# Fitting a nanobody to a YHS domain

A lysine sits on a loop of this YHS domain-containing protein from Gammaproteobacteria, with a phenylalanine nearby and helical valines to one side. Our 117-residue nanobody starts out docked across all of them. Every structure and binding effect described here is predicted by computer, not measured.

Target: MKILSILSPLKTLALLAAFSFSSLSFAGVEVQTDENNVTLAGYDAVAYFTENAPVEGDSNISTVHNGAIYHFSSVANRDTFNANPEKYAPQFGGYCAYGTSLGKKFAVNGKAFELIDGKLYVQKSEVVQEVWSENTQANLAAANANWPKIKGIAADKL

Starting nanobody: QVQLQESGGGLVQAGGSLRLSCAASGSISSIDFMGWYRQAPGKQRELVAVIYKKFTEYADSVKGRFTISRDNAKNTVYLQMDSLRPEDTAVYYCNADSGRPRYEEYWGQGTQVTVSS

Folding the sequences together gives this model.
């Protein structure tokens, strides 16, 4: 006596539907950019990790990721970014992390940053970084809760 | 461009009070945070207080003595300074910033506060 289990095509189709929820990132909404579509105020996204310091990029050494222009201080850093953009791209689309904890989207000066658990967080300014640091874990929890709700909303609507 | 104009500085006895004002003019619709910094002779400039909408934050050295407030209709930020001490003696600077579309920062010319013992 043989028990035959036949997988229906409909169950396979449901599995494929779960694959299709990809979010689209748009420059100026889900990713912070200036009037020239440059993110991070033109600072090198890789240098935060490799040098633990803000380093201004060169506009002649760039790449596009999720519609935003990233500047790099070296070709090597650009190549490093291109090999794994999600590792080096800032959290919250490169908007101010403290601003995200308030449900707002602010551009950043490129100088104020923190690496937490291998992730890049940037702040509007050094004074905002000081405010953030007074309650880092609470602010991070609030920012993580808010980001999914605001990521698709333009900054001027928040 | 945003212009910031401080007023209200002066000489006051220890334990006294002063109220600083900072009026913003120009392209003011883009301003996000406003605040006050101070610089004593031979020291670095330090944050005193910052305000954004109803959110406020203060340096530890002034908590409970200073109060920042903002009148959006007048585009003016205030610093009420109570229980003044000689160590509050400094030039006080108004600051404002903008983040749309990019980060911009603006400073006033400063106003002197002198607290005598």
């Amino acid at each position: 006596m043989k028990i035959l289990s036949i997988l229906s095509p409909l169950k396979t189709l449901a599995l494929l539907a779960a694959f299709s929820f990809s979010s689209l990132s748009f420059a100026g909404v889900e990713v912070q950019t200036d009037e020239n579509n440059v993110t991070l105020a033109g600072y090198d996204a890789v240098a935060y990790f490799t040098e633990n310091a803000p380093v201004e990029g060169d506009s002649n050494i760039s790449t596009v990721h999720n519609g935003a222009i990233y500047h790099f201080s070296s070709v090597a850093n650009r190549d490093t970014f291109n090999a794994n953009p999600e590792k080096y791209a800032p959290q919250f689309g490169g908007y101010c992390a403290y601003g995200t904890s308030l449900g707002k989207k602010f551009a950043v000066n490129g100088k104020a940053f923190e690496l937490i658990d291998g992730k890049l967080y940037v702040q509007k300014s050094e004074v905002v970084q000081e405010v953030w640091s007074e309650n880092t874990q609470a602010n991070l929890a609030a920012a993580n809760a808010n980001w999914p709700k605001i990521k698709g909303i333009a900054a001027d609507k928040l | 461009q945003v212009q910031l104009q401080e007023s209200g500085g002066g000489l006051v006895q220890a334990g006294g009070s002063l109220r600083l004002s900072c009026a913003a003019s120009g392209s003011i619709s883009s301003i996000d945070f406003m605040g006050w910094y101070r610089q004593a002779p031979g020291k670095q400039r330090e944050l005193v207080a910052v305000i954004y909408k109803k959110f406020t934050e203060y340096a530890d050295s002034v908590k409970g003595r200073f109060t920042i407030s903002r009148d959006n209709a007048k585009n003016t930020v205030y610093l009420q300074m109570d229980s003044l001490r000689p160590e509050d003696t400094a030039v006080y600077y108004c600051n404002a910033d903008s983040g749309r579309p990019r980060y911009e920062e603006y400073w006033g010319q400063g106003t002197q506060v002198t607290v005598s013992s």

Numbering runs sequentially along each chain, not by an antibody scheme. That lysine is the target's K124, initially flanked by the nanobody's D32, F33, D97 and Y103. Each mutant is compared with the parent sequence, the best design so far.

## Y52L/E57D

With Y52L/E57D, computed binding goes down sharply. In CDR2, Y52 lies against the target's L102, K104 and F106, while E57 touches V131. The mutant has no reliable docking. Shortening either side chain could be responsible.

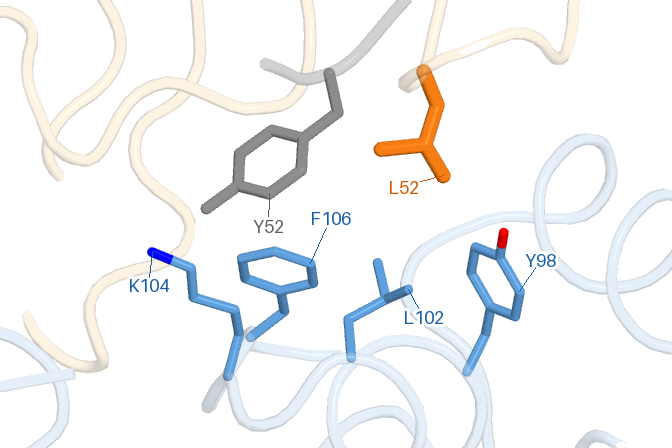
Y52L near target Y98, L102, K104 and F106, with the old side chain gray, the new one orange and target residues blue. The close-ups each come from a single predicted structure, whose polar contacts are dashed; the text follows the consensus of the predictions, so the two can differ.

## Y52P/Y103F

Y52P/Y103F sends computed binding far down, leaving the placement uncertain. Proline removes the CDR2 ring and constrains the backbone. Phenylalanine strips the hydroxyl from CDR3's Y103, which rests on target V108, N109, K124 and S125. Their effects cannot be separated.

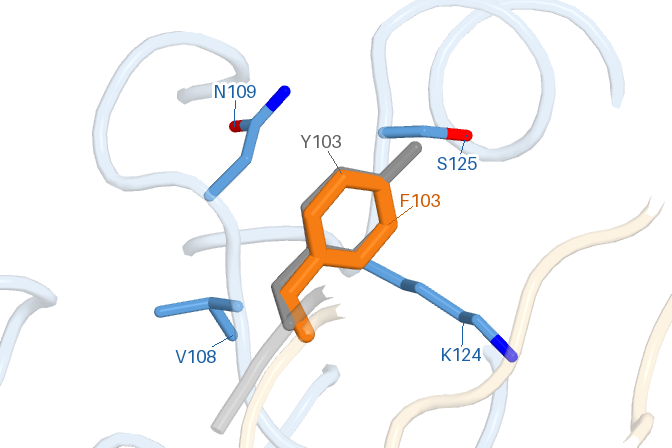
Y103F beside target V108, N109, K124 and S125.

## F33A

Computed binding drops steeply with F33A. This CDR1 ring sits against the target's F106 and K124, and no convincing complex forms without it. A methyl group probably cannot fill the space.

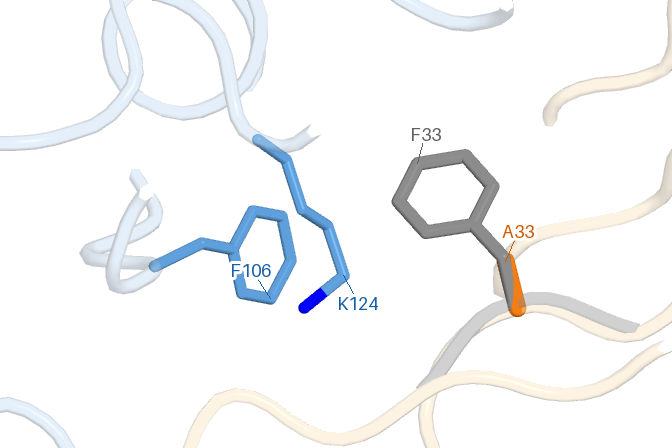
F33A overlaid on the earlier pose, with target F106 and K124.

## F55M

F55M raises computed binding by a wide margin. The CDR2 phenylalanine touches target Y98 and V131. Methionine keeps only V131, but the nanobody's V50 now reaches V127. A flexible, nonpolar chain may let the loop settle better against the helix. This mutant becomes the parent sequence.

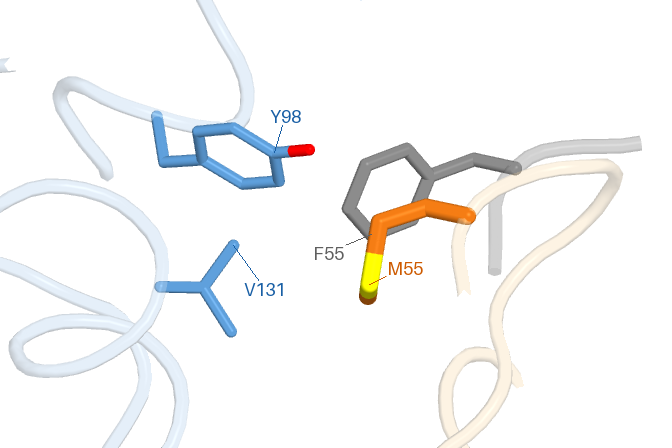
F55M next to target Y98 and V131.

## R102T

Under R102T, computed binding falls a long way. CDR3's R102 forms a salt bridge with target E35, which short, neutral threonine cannot replace, and the docking becomes unreliable. This parent sequence seems to depend on the arginine.

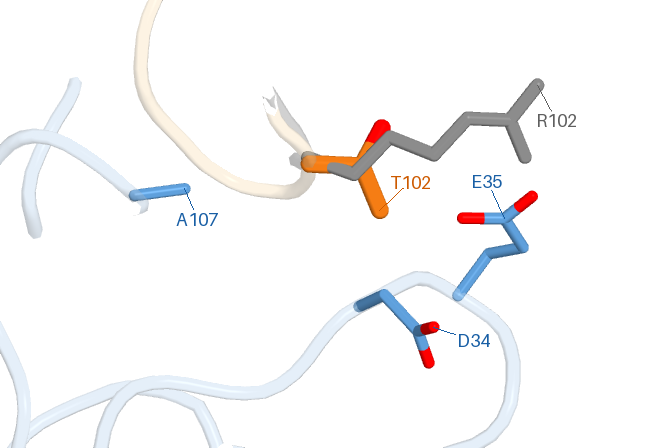
R102T overlaid on the earlier pose, with target D34, E35 and A107.

## R102N

R102N also takes computed binding far down, with no trustworthy pose. Asparagine can hydrogen-bond, but lacks the reach and charge that suit target E35. Polarity alone appears insufficient here.

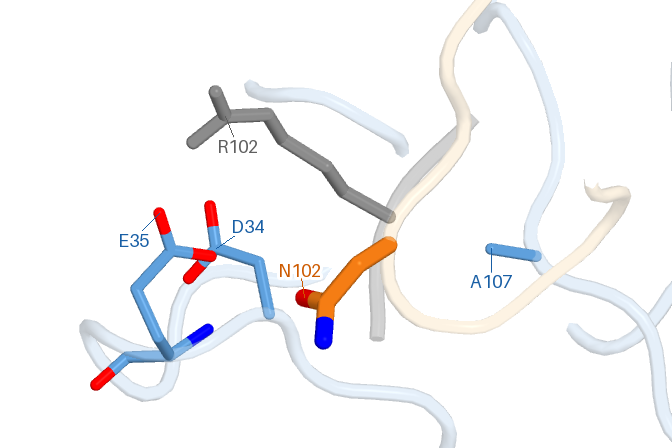
R102N overlaid on the earlier pose, with target D34, E35 and A107.

## M55L/Y103E

Computed binding is much lower for M55L/Y103E, whose position on the target is unresolved. Leucine puts a branched chain where methionine meets target V131. Glutamate replaces a ring lying across V108 and its neighbors with a charge. Either could spoil the fit.

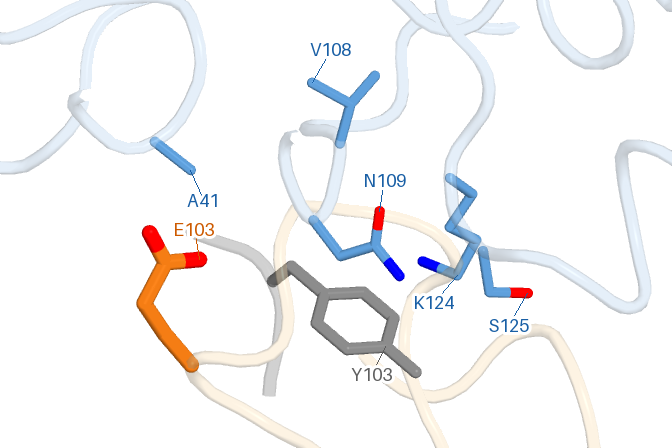
Y103E overlaid on the earlier pose, with target A41, V108, N109, K124 and S125.

## K53E/P101S

With K53E/P101S, computed binding goes up. CDR2's K53 faces a like charge in target K104, and glutamate turns that into a salt bridge. In CDR3, serine preserves proline's backbone hydrogen bond to target Q32 and its contact with D34, which the nanobody's R102 now touches too. Charge reversal is a plausible explanation, though neither mutation is tested alone. Both join the parent sequence.

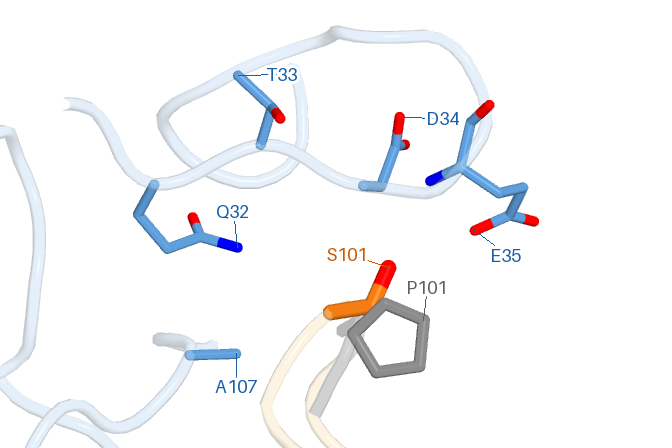
P101S among target Q32, T33, D34, E35 and A107.

## V50F/D97S

V50F/D97S lowers computed binding greatly. The enlarged CDR2 residue meets target V131 instead of V127, while M55 shifts from V131 to Y98. In CDR3, serine gives up D97's salt bridge and only grazes K124. CDR1 also loses packing, D32 against K124 and F33 against Y98. Crowding and lost charge may both contribute.

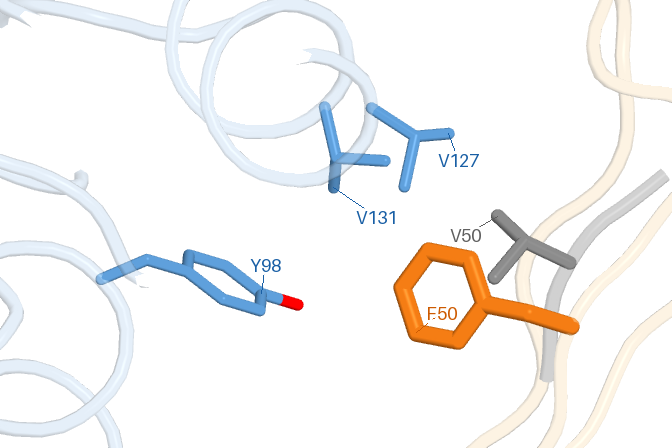
V50F near target Y98, V127 and V131.

## F33V/G99V

Computed binding plunges with F33V/G99V, and no dependable pose remains. By now F33 touches target Y98, F106, K124 and V128, a lot for valine to cover. CDR3's G99 shares a backbone hydrogen bond with A107, which a branched side chain might disturb.

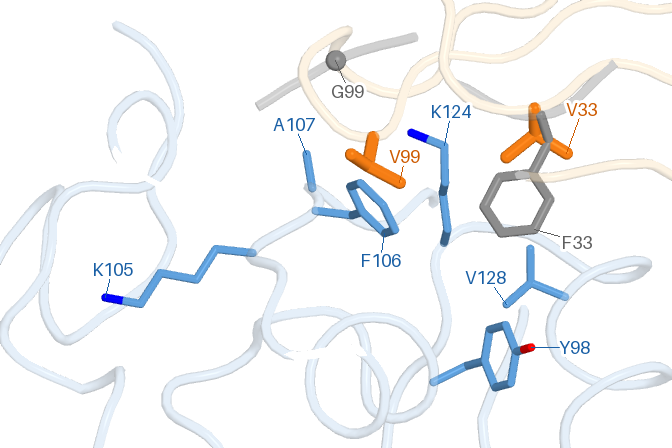
G99V and F33V overlaid on the earlier pose, with target Y98, K105, F106, A107, K124 and V128.

## M55F/R102T

For M55F/R102T, computed binding goes well down. The restored phenylalanine contacts target L102 rather than V131. Threonine merely brushes the loop where R102 now bridges both D34 and E35. The drop agrees with the earlier single mutants at each position.

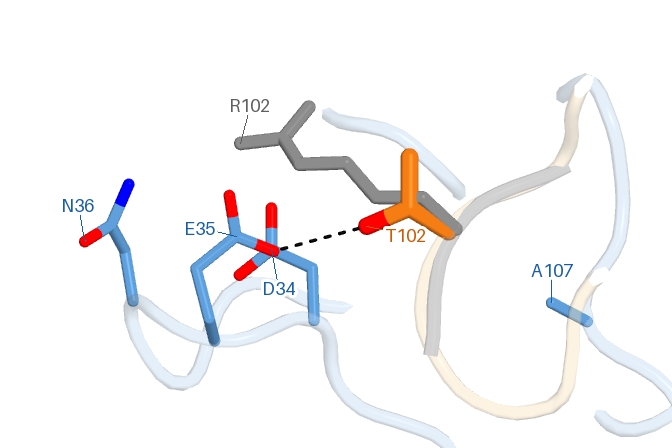
R102T beside target D34, E35, N36 and A107.

## M55K

M55K reduces computed binding. Lysine leaves target V131 for L102. It is flexible like methionine, but its charged tip probably suits this nonpolar patch less well.

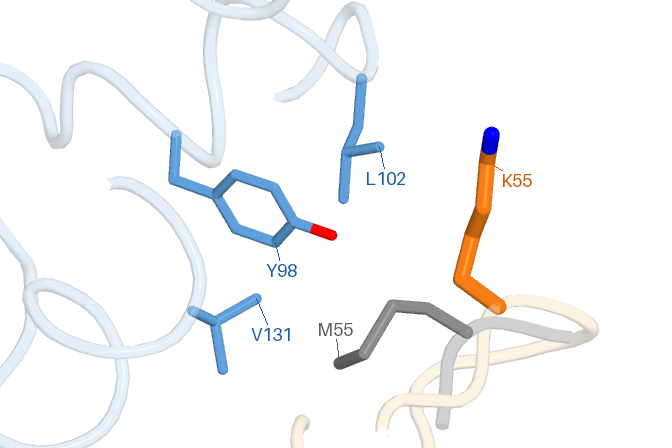
M55K near target Y98, L102 and V131.

## Y52E

Computed binding goes down with Y52E. Glutamate gains a salt bridge to target K104 and still touches F106, but loses L102. The nanobody's M55 slides from V131 to Y98 and L102, and framework Y37 meets V127. The new charge pair apparently cannot repay the loss of the ring.

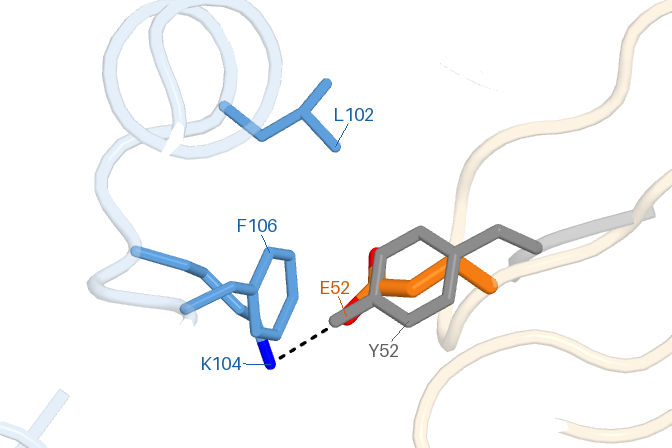
Y52E with target L102, K104 and F106.

## E57K/R102T

E57K/R102T moves computed binding up. E57 sits near the like-charged E134 of the target, whereas lysine forms a salt bridge there and keeps the V131 contact. T102 again surrenders the bridges to D34 and E35. Since both earlier R102T mutants fare badly, E57K likely drives the gain, although it is never tested alone. Both mutations are carried forward.

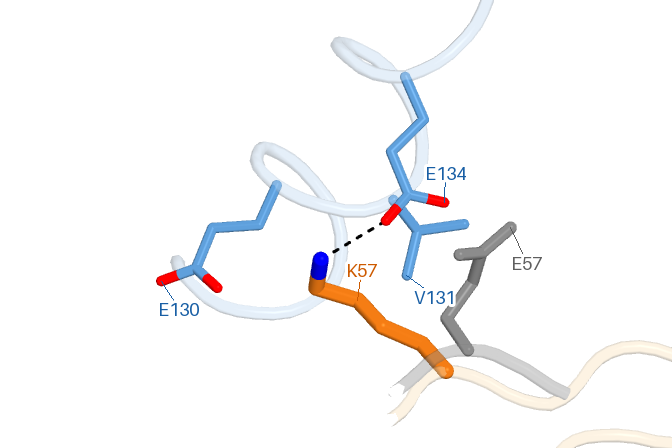
E57K facing target E130, V131 and E134.

## D32W/R100Q

D32W/R100Q brings a large fall in computed binding. Tryptophan in CDR1 still contacts target F106 and K124, but cannot make aspartate's salt bridge. In CDR3, glutamine removes a like charge near K124 and keeps A155, yet loses F106. The bridge from E53 to target K104 disappears too. These losses seem to outweigh any relief from repulsion.

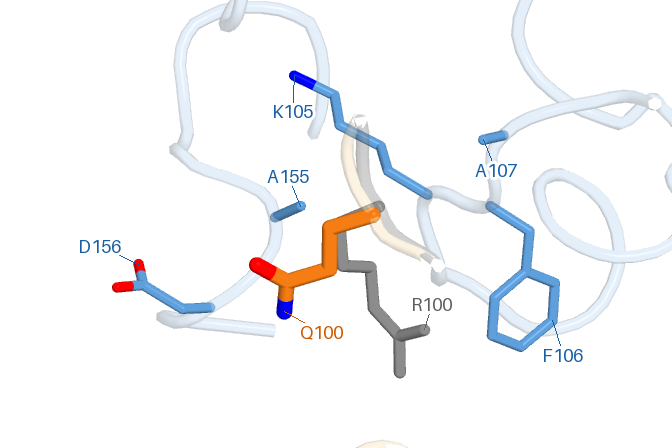
R100Q near target K105, F106, A107, A155 and D156.

## G99S/Y103K

Computed binding goes down heavily with G99S/Y103K. Serine retains the backbone bond to target A107 and adds contact with F106. Lysine abandons tyrosine's pocket to pair with E35, and the nanobody's D32 loses both F106 and K124. K57 gains a bridge to target E130, but the new pairings apparently do not compensate for loosening the grip around K124.

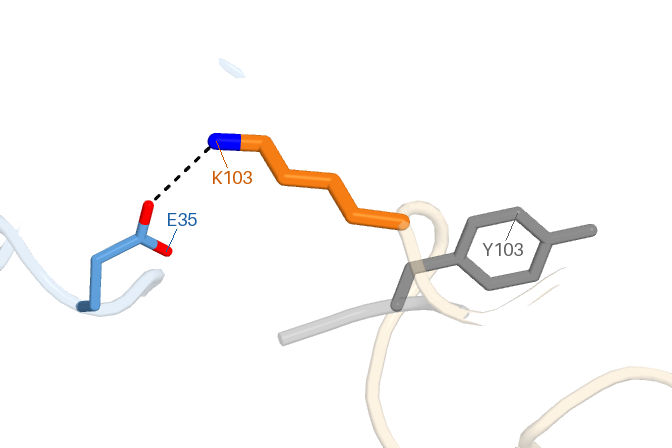
Y103K and target E35, with the old binder overlaid on the new pose.

## The resulting nanobody

The best design carries K53E/F55M/E57K/P101S/R102T. Its computed binding is far above the start's, and its interface is predicted with confidence.

Final sequence: QVQLQESGGGLVQAGGSLRLSCAASGSISSIDFMGWYRQAPGKQRELVAVIYEKMTKYADSVKGRFTISRDNAKNTVYLQMDSLRPEDTAVYYCNADSGRSTYEEYWGQGTQVTVSS

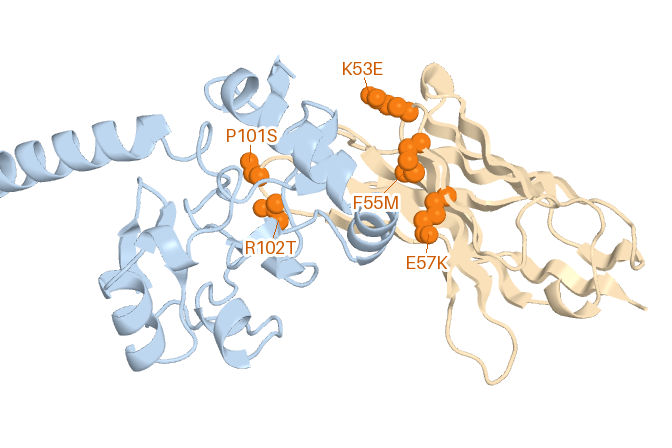
The final complex, with the target pale blue, the nanobody pale orange and changed side chains as orange spheres.

## What this target wants

The predictions favor surrounding target K124 with acids at nanobody positions 32 and 97 and aromatic rings at 33 and 103. F33 and Y52 together cover target F106, while G99 holds A107 through its backbone. Support is most direct for 33 and 52, since the others change only in pairs.

Along the helical face, the models prefer compact V50 against target V127 and flexible, nonpolar M55 against V131. At the edges they favor opposite charges: E53 for target K104 and K57 for E134. Arginine suits position 102 beside D34 and E35, though its loss is tolerated in the design carrying K57.

The changes to avoid are shrinking the central rings, removing the acids around K124 and charging the nonpolar contact at 55. Even a new salt bridge can lower predicted binding when it comes at the cost of an aromatic contact.